The target is the ribosomal silencing factor RsfS from Planctomycetota: MLLPFELPVTESTSSPKSVRENARGHDLAIAIARIIEETRGKDIRILDLRSVTEVFDYFVIATGSSRRQMHAVSDEIERVVKAEWGDEKRGIEGYDESRWIVLDYGDVIVQLFDADSRQYWDLEHLWGDAKRVELPQSEESLRSTDS

The starting antibody Fv, with its heavy (HC) and light (LC) chains each numbered sequentially: VH: QVQLTESGPGLVAPSQSLSITCTVSGFQFRLQPFHWVRQPPGKGLEWLVVINILGKPYYNSALKSRLSISKDNSKSQVFLKMNSLQTDDTAMYYCARQLPVIYWGQGTTLTVSS VL: DIELTQSPATLSVTPGDSVSLSCRASQSIISLLHWYQQKSHESPRLLIKYASTVSSGIPSRFSGSGSGTDFTLSINSVETEDFGMYFCQQDINFRLTFGGGTKLEIK

Folding the sequences together gives this model.
């Protein structure tokens, strides 16, 4: 028995996590992934981090093709999320360089990489044992366009 | 404005342990990987460790057995511990944030001497 | 891990000379290579990011080039304030490595 509770966080061992409810964050992450898909982002991943950390609930990760396109993806996310969800981003990093852009929506974090950076940055170091959330097939993709 | 300020003991005897704190003022602490890097006097820079945005550490393999890193998002602090200090651990110790590119703290000097 | 080899170890030049400093990576790092200047008693100062992008506030006489494994920092018409150490650094997978440095000194 005799397990220490007060050990500092070190490699490979992390505190156990209870899964907390966050249906809104889940749905926002999916909405953002669809915006990225519609703006031609690639290699889109949604990760559920609720069992890995207390700081974030969901990551949405994607690859952009150019600085211009990554700006457009980032700007469209901001526009749609504000218009349809009422959420303002809390912050943004890396926008000018567009090698790795981070958009902060609190418990949902968006990460856009250029293709070179996506290839070489070790994604395991970012999300470890996070569960992948599958992007559901959109009902829009199953029907003709309509308002 | 973002600043990184290291604080540590300054002078430590051989075989003892180092504890250094990096205090960050500014936003986005939780969105950043943080590094510790050291520089012995008149020598090059040596990477020690990173702690990622999830709190998972990755260490320089040559020093792994003596190092530990942790962070406290609520206090915007990163902590470095290093055991079994020897005189060749004398160096300037820097914390640094990763995004958008590596951004250095002011550094704190550690001298290991009897 | 990825090793960075800088050459030469020392460059002795007269103000006004143009110089090139070399950094070679042991494997491809694409363009994730950054250049720093460090003067005595100071923290490293970022000069060039992502191999070729000049950092804000850095004089236009500094430029960077290269990709993959071979990288160059160029200084057009060295000024007296440019003397000091120059390091390259890579950050693939958040594991930093640094070159051994090139000392730029007055001849």
């Amino acid at each position: 028995m005799l397990l220490p509770f007060e050990l500092p966080v070190t490699e490979s061992t992390s505190s156990p996590k209870s899964v907390r409810e966050n249906a809104r964050g889940h749905d926002l992450a999916i909405a953002i992934a669809r915006i990225i898909e519609e703006t031609r982002g690639k290699d889109i991943r949604i990760l559920d981090l609720r069992s890995v950390t207390e700081v974030f609930d969901y990551f949405v990760i994607a690859t952009g093709s150019s600085r211009r396109q990554m700006h457009a993806v980032s700007d469209e996310i901001e526009r749609v999320v504000k218009a349809e969800w009422g959420d303002e981003k809390r912050g943004i990093e890396g926008y000018d360089e567009s090698r790795w852009i981070v958009l902060d929506y609190g418990d949902v974090i968006v990460q856009l990489f250029d293709a070179d950076s996506r290839q070489y940055w070790d994604l395991e170091h970012l999300w470890g044992d996070a569960k992948r959330v599958e992007l559901p097939q959109s009902e829009e993709s199953l029907r003709s366009t309509d308002s | 404005q973002v600043q990184l300020t290291e604080s540590g003991p300054g002078l430590v005897a051989p075989s003892q342990s180092l504890s250094i704190t990096c205090t960050v003022s500014g936003f986005q602490f939780r969105l950043q990987p943080f590094h510790w890097v050291r520089q012995p006097p008149g020598k090059g820079l040596e990477w020690l460790v990173v702690i990622n945005i999830l709190g998972k550490p990755y260490y320089n393999s040559a020093l792994k057995s003596r190092l530990s890193i942790s962070k406290d998002n609520s206090k915007s602090q990163v902590f470095l511990k290093m055991n079994s200090l020897q005189t060749d651990d004398t160096a300037m110790y820097y914390c640094a944030r990763q995004l958008p590119v590596i951004y250095w703290g002011q550094g704190t000097t550690l001298t290991v001497s009897s | 891990d990825i090793e960075l080899t800088q050459s030469p170890a020392t460059l002795s030049v007269t103000p006004g000379d143009s110089v090139s400093l070399s950094c070679r990576a042991s494997q491809s790092i694409i363009s994730l290579l950054h250049w720093y200047q460090q003067k005595s008693h100071e923290s490293p100062r970022l000069l060039i990011k992502y191999a070729s992008t000049v950092s804000s506030g850095i004089p236009s006489r500094f430029s960077g080039s290269g990709s993959g494994t071979d990288f160059t920092l160029s200084i057009n018409s060295v000024e007296t304030e440019d003397f000091g150490m120059y390091f390259c650094q890579q950050d693939i997978n958040f594991r930093l490595t640094f070159g051994g440095g090139t000392k730029l000194e007055i001849k």

All structures and binding outcomes here are computed predictions, untested by experiment.

Would HC p.Leu54Ile, in a CDR-H2 residue resting against target Thr53, Phe56, Phe59 and Trp127, compromise the binder's hold? Unlikely; the predicted hold tightens, and this variant becomes the baseline, the design to beat. Isoleucine keeps those neighbours except Phe59, while HC Tyr58 gains contact with target Leu126. The different branching may let the loop settle more comfortably.

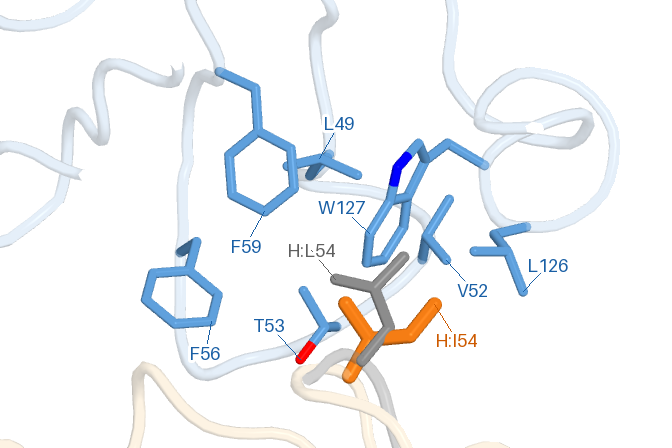
HC p.Leu54Ile near target Thr53, Phe56, Phe59 and Trp127, with the old side chain gray, the new one orange and target residues blue. Only one of the repeated predictions is pictured each time, with dashes for its possible hydrogen bonds; the discussion ignores those that don't recur across predictions.

In CDR-H1, HC Leu31 touches target Phe56, Val102 and Asp104. Would HC p.Leu31Ile be expected to raise or lower binding? Raise it, most likely, so the mutation stays. Isoleucine trades Phe56 for target Ile92 and Glu93, and HC Leu99 also reaches Glu93. Its shape seems better suited to these target strands.

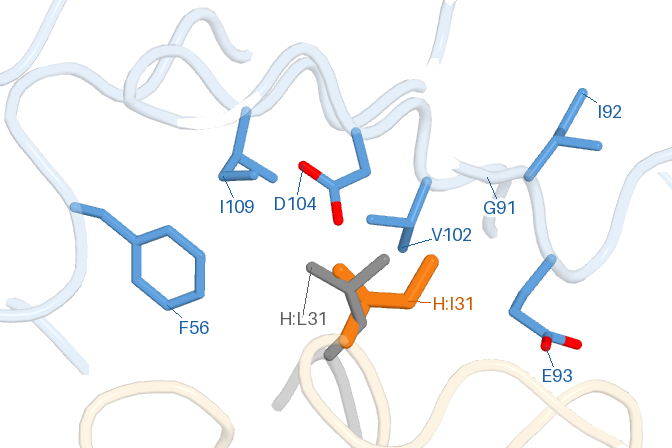
HC p.Leu31Ile beside target Phe56, Ile92, Glu93, Val102 and Asp104.

Next door, HC Arg30 forms a salt bridge with target Asp104, hydrogen-bonds to the Gly106 backbone and leans on Phe56, close to the like charge of target Arg90. Could you say whether HC p.Arg30Thr is favourable? No, it is predicted to be strongly unfavourable, and the baseline stands. Threonine only grazes Phe56, and the hydrogen bonds from HC Gln28 and Gln32 to target Glu93 disappear. A short, neutral side chain apparently cannot replace arginine's reach and charge.

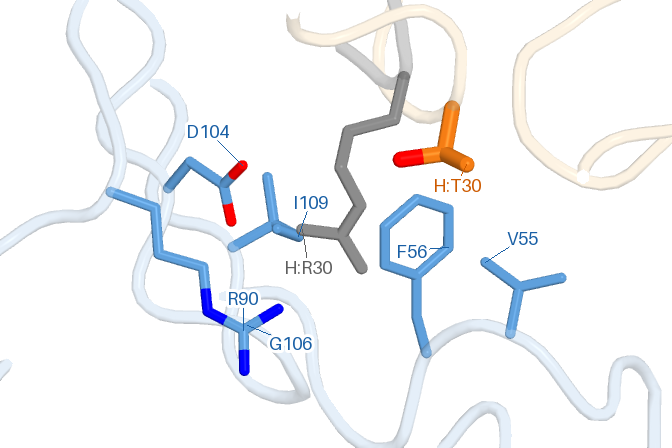
HC p.Arg30Thr with target Phe56, Arg90, Asp104 and Gly106.

HC Ile31 lies on the target strands, HC Tyr58 touches target Leu126 and bonds to the His125 backbone, and LC Asn93 in CDR-L3 bonds to the backbone of target Tyr120 and Asp122. How does HC p.Ile31Arg/HC p.Tyr58Trp/LC p.Asn93Ile compare with the baseline? It is predicted to underperform badly and is dropped. No reliable bound arrangement emerges, so contacts cannot explain the loss, and no single mutation can be blamed.

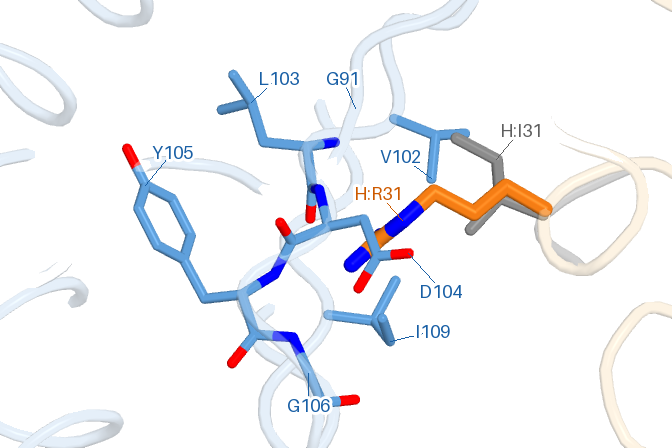
HC p.Ile31Arg, laid onto the earlier design's pose, near target Val102, Asp104 and Ile109.

HC Phe27 skims target Glu93, HC Asn52 skims target Leu126 and Trp127, and LC Tyr50 in CDR-L2 rests on target Glu97 and Arg99. Would you agree that HC p.Phe27Tyr/HC p.Asn52Ser/LC p.Tyr50Met makes a better binder? The prediction disagrees; it binds far worse in the model and is set aside. The serine meets Trp127, but the new tyrosine finds no steady partner, methionine keeps only Arg99, and HC Gln28 loses its backbone hydrogen bond to Glu93. Any of these losses might contribute.

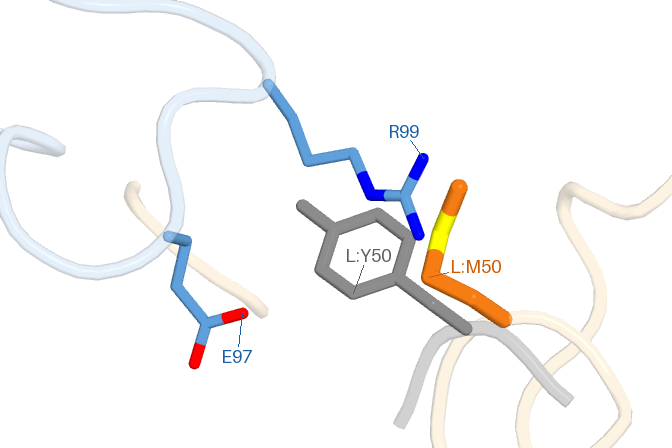
LC p.Tyr50Met beside target Glu97 and Arg99.

LC Ser31 in CDR-L1 only brushes target Arg99. What is the net effect of LC p.Ser31Asp? A net gain in predicted binding, which is carried forward. Aspartate forms a salt bridge with Arg99, and HC Leu99 gains target Val102, although LC Lys49 loses its packing against target Glu97. Pairing opposite charges is the likely benefit.

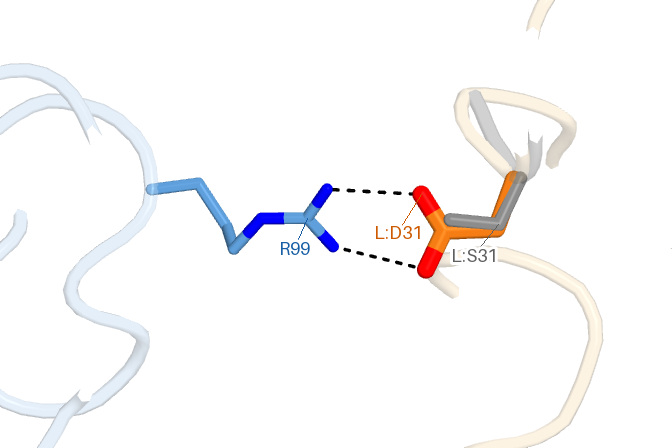
LC p.Ser31Asp with target Arg99.

HC Tyr58 now touches target His125 and bonds to its backbone. In CDR-L3, LC Asp91 grazes target Trp121, while LC Phe94 sits against target Trp100, Trp121 and Leu126. Would HC p.Tyr58Ser/LC p.Asp91Gly/LC p.Phe94Leu compromise the hold? Unlikely; the modelled hold tightens, and all three join the baseline. Serine has no lasting contact, glycine still grazes Trp121, and leucine keeps phenylalanine's partners. These contacts do not explain the gain. A smaller hydrophobe or the removal of a charge near this nonpolar patch might help, but the round isolates neither.

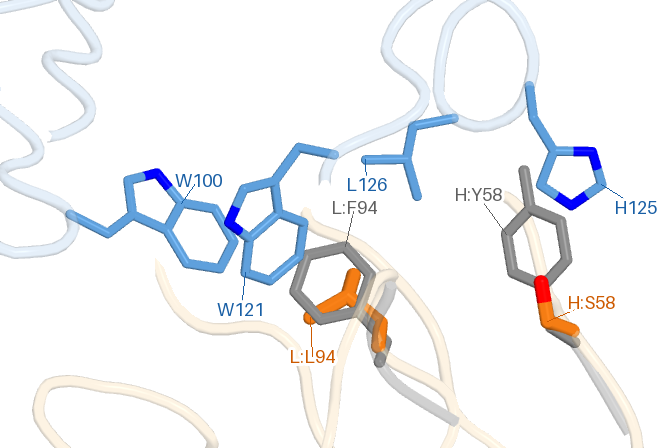
LC p.Phe94Leu/HC p.Tyr58Ser with target Trp100, Trp121, His125 and Leu126.

LC Ile92 rests on Tyr120 in a target helix. Would LC p.Ile92Tyr be expected to raise or lower binding? Lower it, most likely by a lot, so isoleucine stays. Tyrosine still meets Tyr120 and the HC gains some contacts, but LC Asn93 loses its bond to the Tyr120 backbone, LC Leu32 leaves target Ser117, and HC Leu99 leaves target Val102. The larger ring may disturb how the surrounding loops sit.

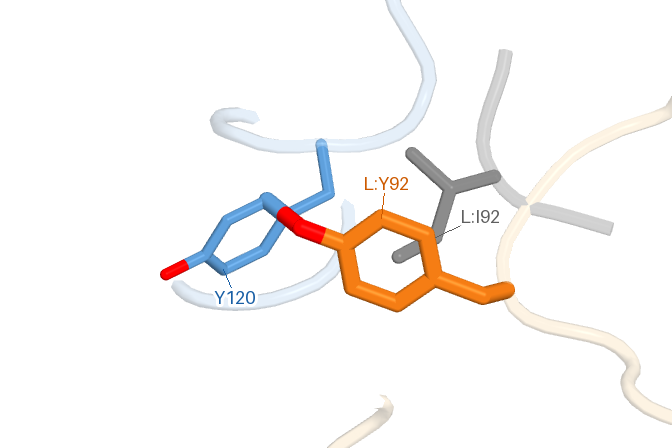
LC p.Ile92Tyr beside target Tyr120.

LC Leu32 in CDR-L1 touches target Ser117. Could you say whether LC p.Leu32Gln is a favourable change? No, it is computed to be unfavourable and is not kept. Glutamine hydrogen-bonds to Ser117 and touches target Tyr120, but LC Asp31 now lies near the like-charged target Asp116. LC Tyr50 also loses target Glu97, and LC Asn93 its bond to Tyr120. These costs plausibly outweigh the new hydrogen bonding.

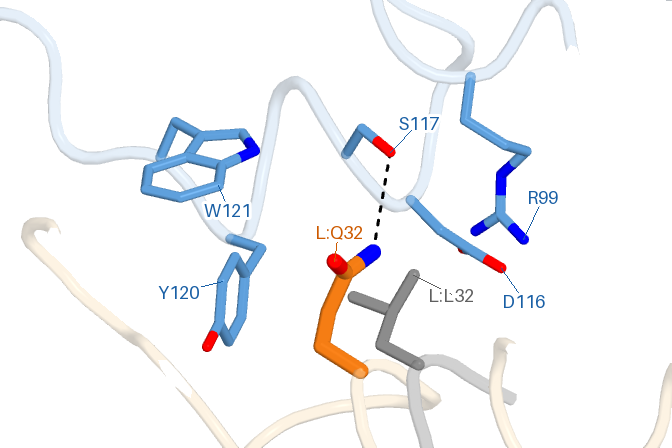
LC p.Leu32Gln among target Arg99, Asp116, Ser117 and Tyr120.

LC Leu94 nestles against target Trp100, Trp121 and Leu126. How does LC p.Leu94Trp fare against the baseline? It is predicted to underperform, and leucine remains. Tryptophan keeps those partners and adds target Trp127, so the contacts alone do not account for the result. The site may prefer a compact side chain, which would also fit the earlier replacement of phenylalanine.

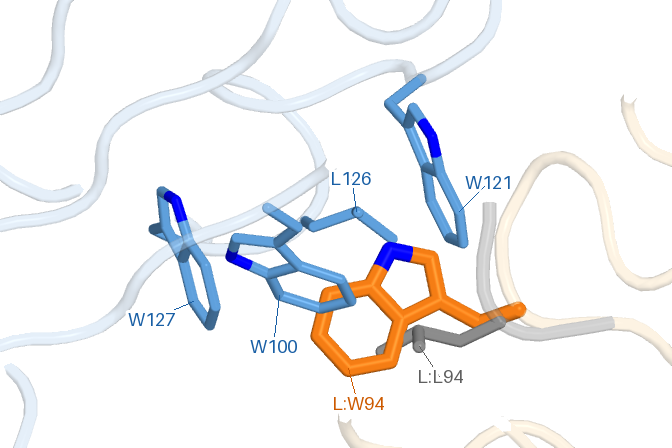
LC p.Leu94Trp with target Trp100, Trp121, Leu126 and Trp127.

HC Ile53 in CDR-H2 lies against target Phe56 and Phe59. Would you agree that HC p.Ile53Met binds better? The prediction disagrees; it is about equal, and the baseline is unchanged. Methionine keeps both rings and reaches target Trp127, while HC Ile31 gains Phe56. However, LC Leu32 loses target Ser117 and LC Asn93 loses its bonds to the target backbone, so gains and losses may cancel.

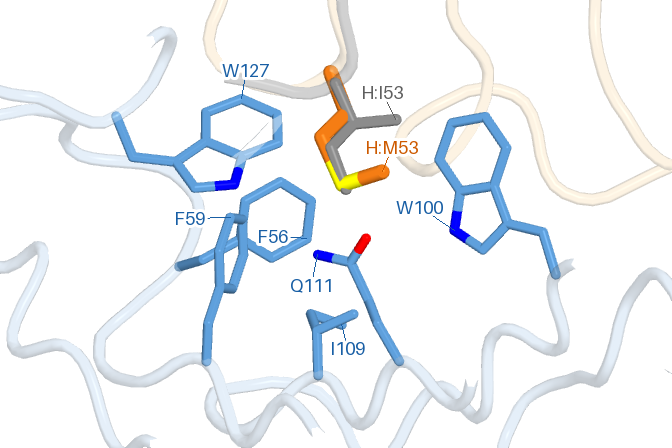
HC p.Ile53Met near target Phe56, Phe59 and Trp127.

HC Arg30 still pairs with target Asp104 and leans on Phe56, and now bonds to the backbone of target Val55 as well as Gly106. What is the net effect of HC p.Arg30Met? A large net loss in predicted binding, so arginine stays. Methionine retains only Phe56, the binder shifts, and packing against target Glu97 and Ser117 is lost. Taken with the threonine result, this suggests that length is not enough and that arginine's charged, hydrogen-bonding tip matters.

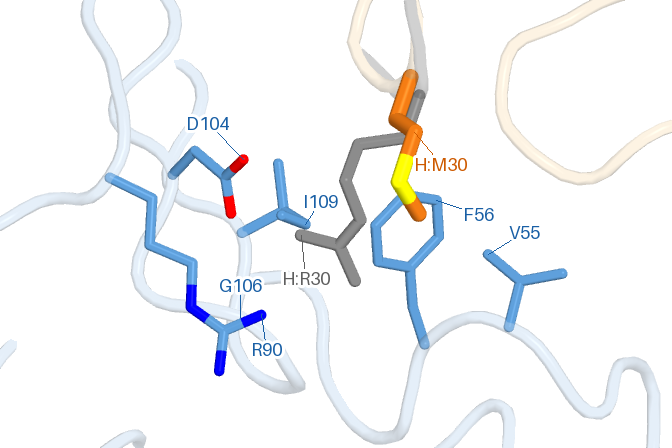
HC p.Arg30Met with target Val55, Phe56, Asp104 and Gly106.

LC Ser28 in CDR-L1 makes only glancing contact with target Tyr120. Would LC p.Ser28Phe compromise the hold? Unlikely; the predicted hold stays about the same, and the mutation is not adopted. Phenylalanine hardly reaches Tyr120 either, suggesting that this position is too peripheral for a ring to add much.

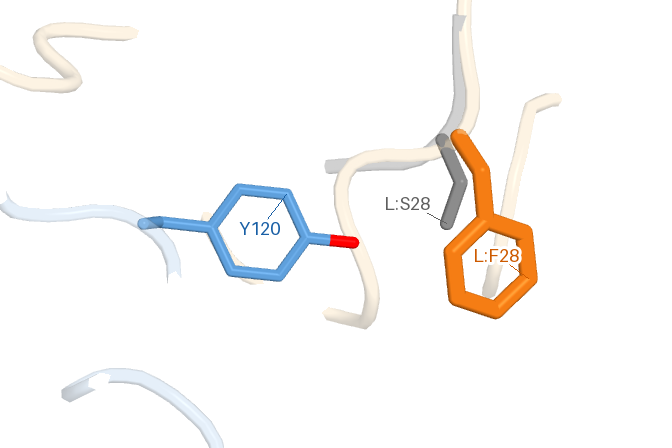
LC p.Ser28Phe near target Tyr120.

LC Asn93 rests on target Trp121 and hydrogen-bonds to the backbone on either side, at Tyr120 and Asp122. Would LC p.Asn93Ser be expected to raise or lower binding? Lower it, most likely sharply, so asparagine is retained. Serine loses those bonds and merely brushes Trp121, while HC Pro100 loses target Glu97 and LC Leu32 loses target Ser117. Although polar, serine is probably too short to stand in for the amide.

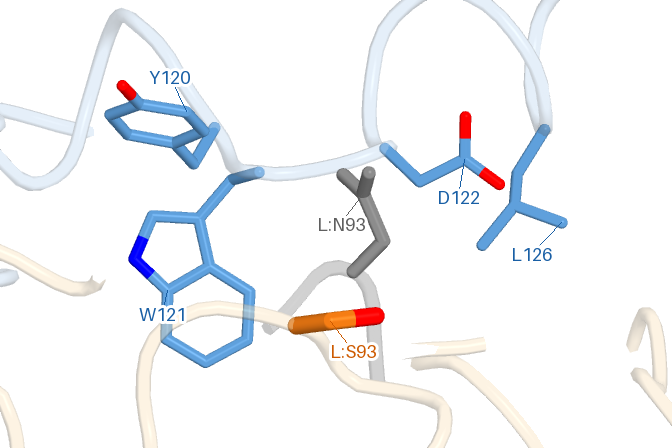
LC p.Asn93Ser beside target Tyr120, Trp121 and Asp122.

The best design overall comes from the seventh round and carries HC p.Leu31Ile/HC p.Leu54Ile/HC p.Tyr58Ser/LC p.Ser31Asp/LC p.Asp91Gly/LC p.Phe94Leu. It is predicted to bind far better than the starting antibody, with a confidently modelled interface.

Its sequence is: VH: QVQLTESGPGLVAPSQSLSITCTVSGFQFRIQPFHWVRQPPGKGLEWLVVINIIGKPSYNSALKSRLSISKDNSKSQVFLKMNSLQTDDTAMYYCARQLPVIYWGQGTTLTVSS VL: DIELTQSPATLSVTPGDSVSLSCRASQSIIDLLHWYQQKSHESPRLLIKYASTVSSGIPSRFSGSGSGTDFTLSINSVETEDFGMYFCQQGINLRLTFGGGTKLEIK

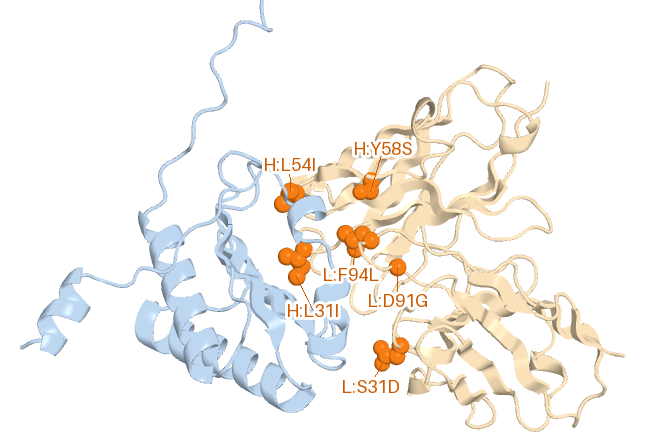
The whole final complex, with the target pale blue, the binder pale orange and side chains that differ from the start as orange spheres.

Against this target, the predictions favour precise polar anchors: arginine at HC 30 for target Asp104 and the Val55 and Gly106 backbone, and asparagine at LC 93 for the backbone of target Tyr120 and Asp122. They also favour matched charges, with aspartate at LC 31 facing target Arg99. The framework residue LC Lys49 pairs with target Glu97, though no round tests it.

Around these anchors, the predictions favour compact, branched hydrophobes: isoleucine at HC 31 on the target strands, at HC 53 and 54 on the patch formed by target Phe56, Phe59 and Trp127, and at LC 92 on target Tyr120, with leucine at LC 32 and 94. Methionine is tolerated at HC 53. They disfavour replacing the anchors, placing a bulky ring at LC 92 or tryptophan at LC 94, and putting glutamine at LC 32, even where such a mutation brings new contacts.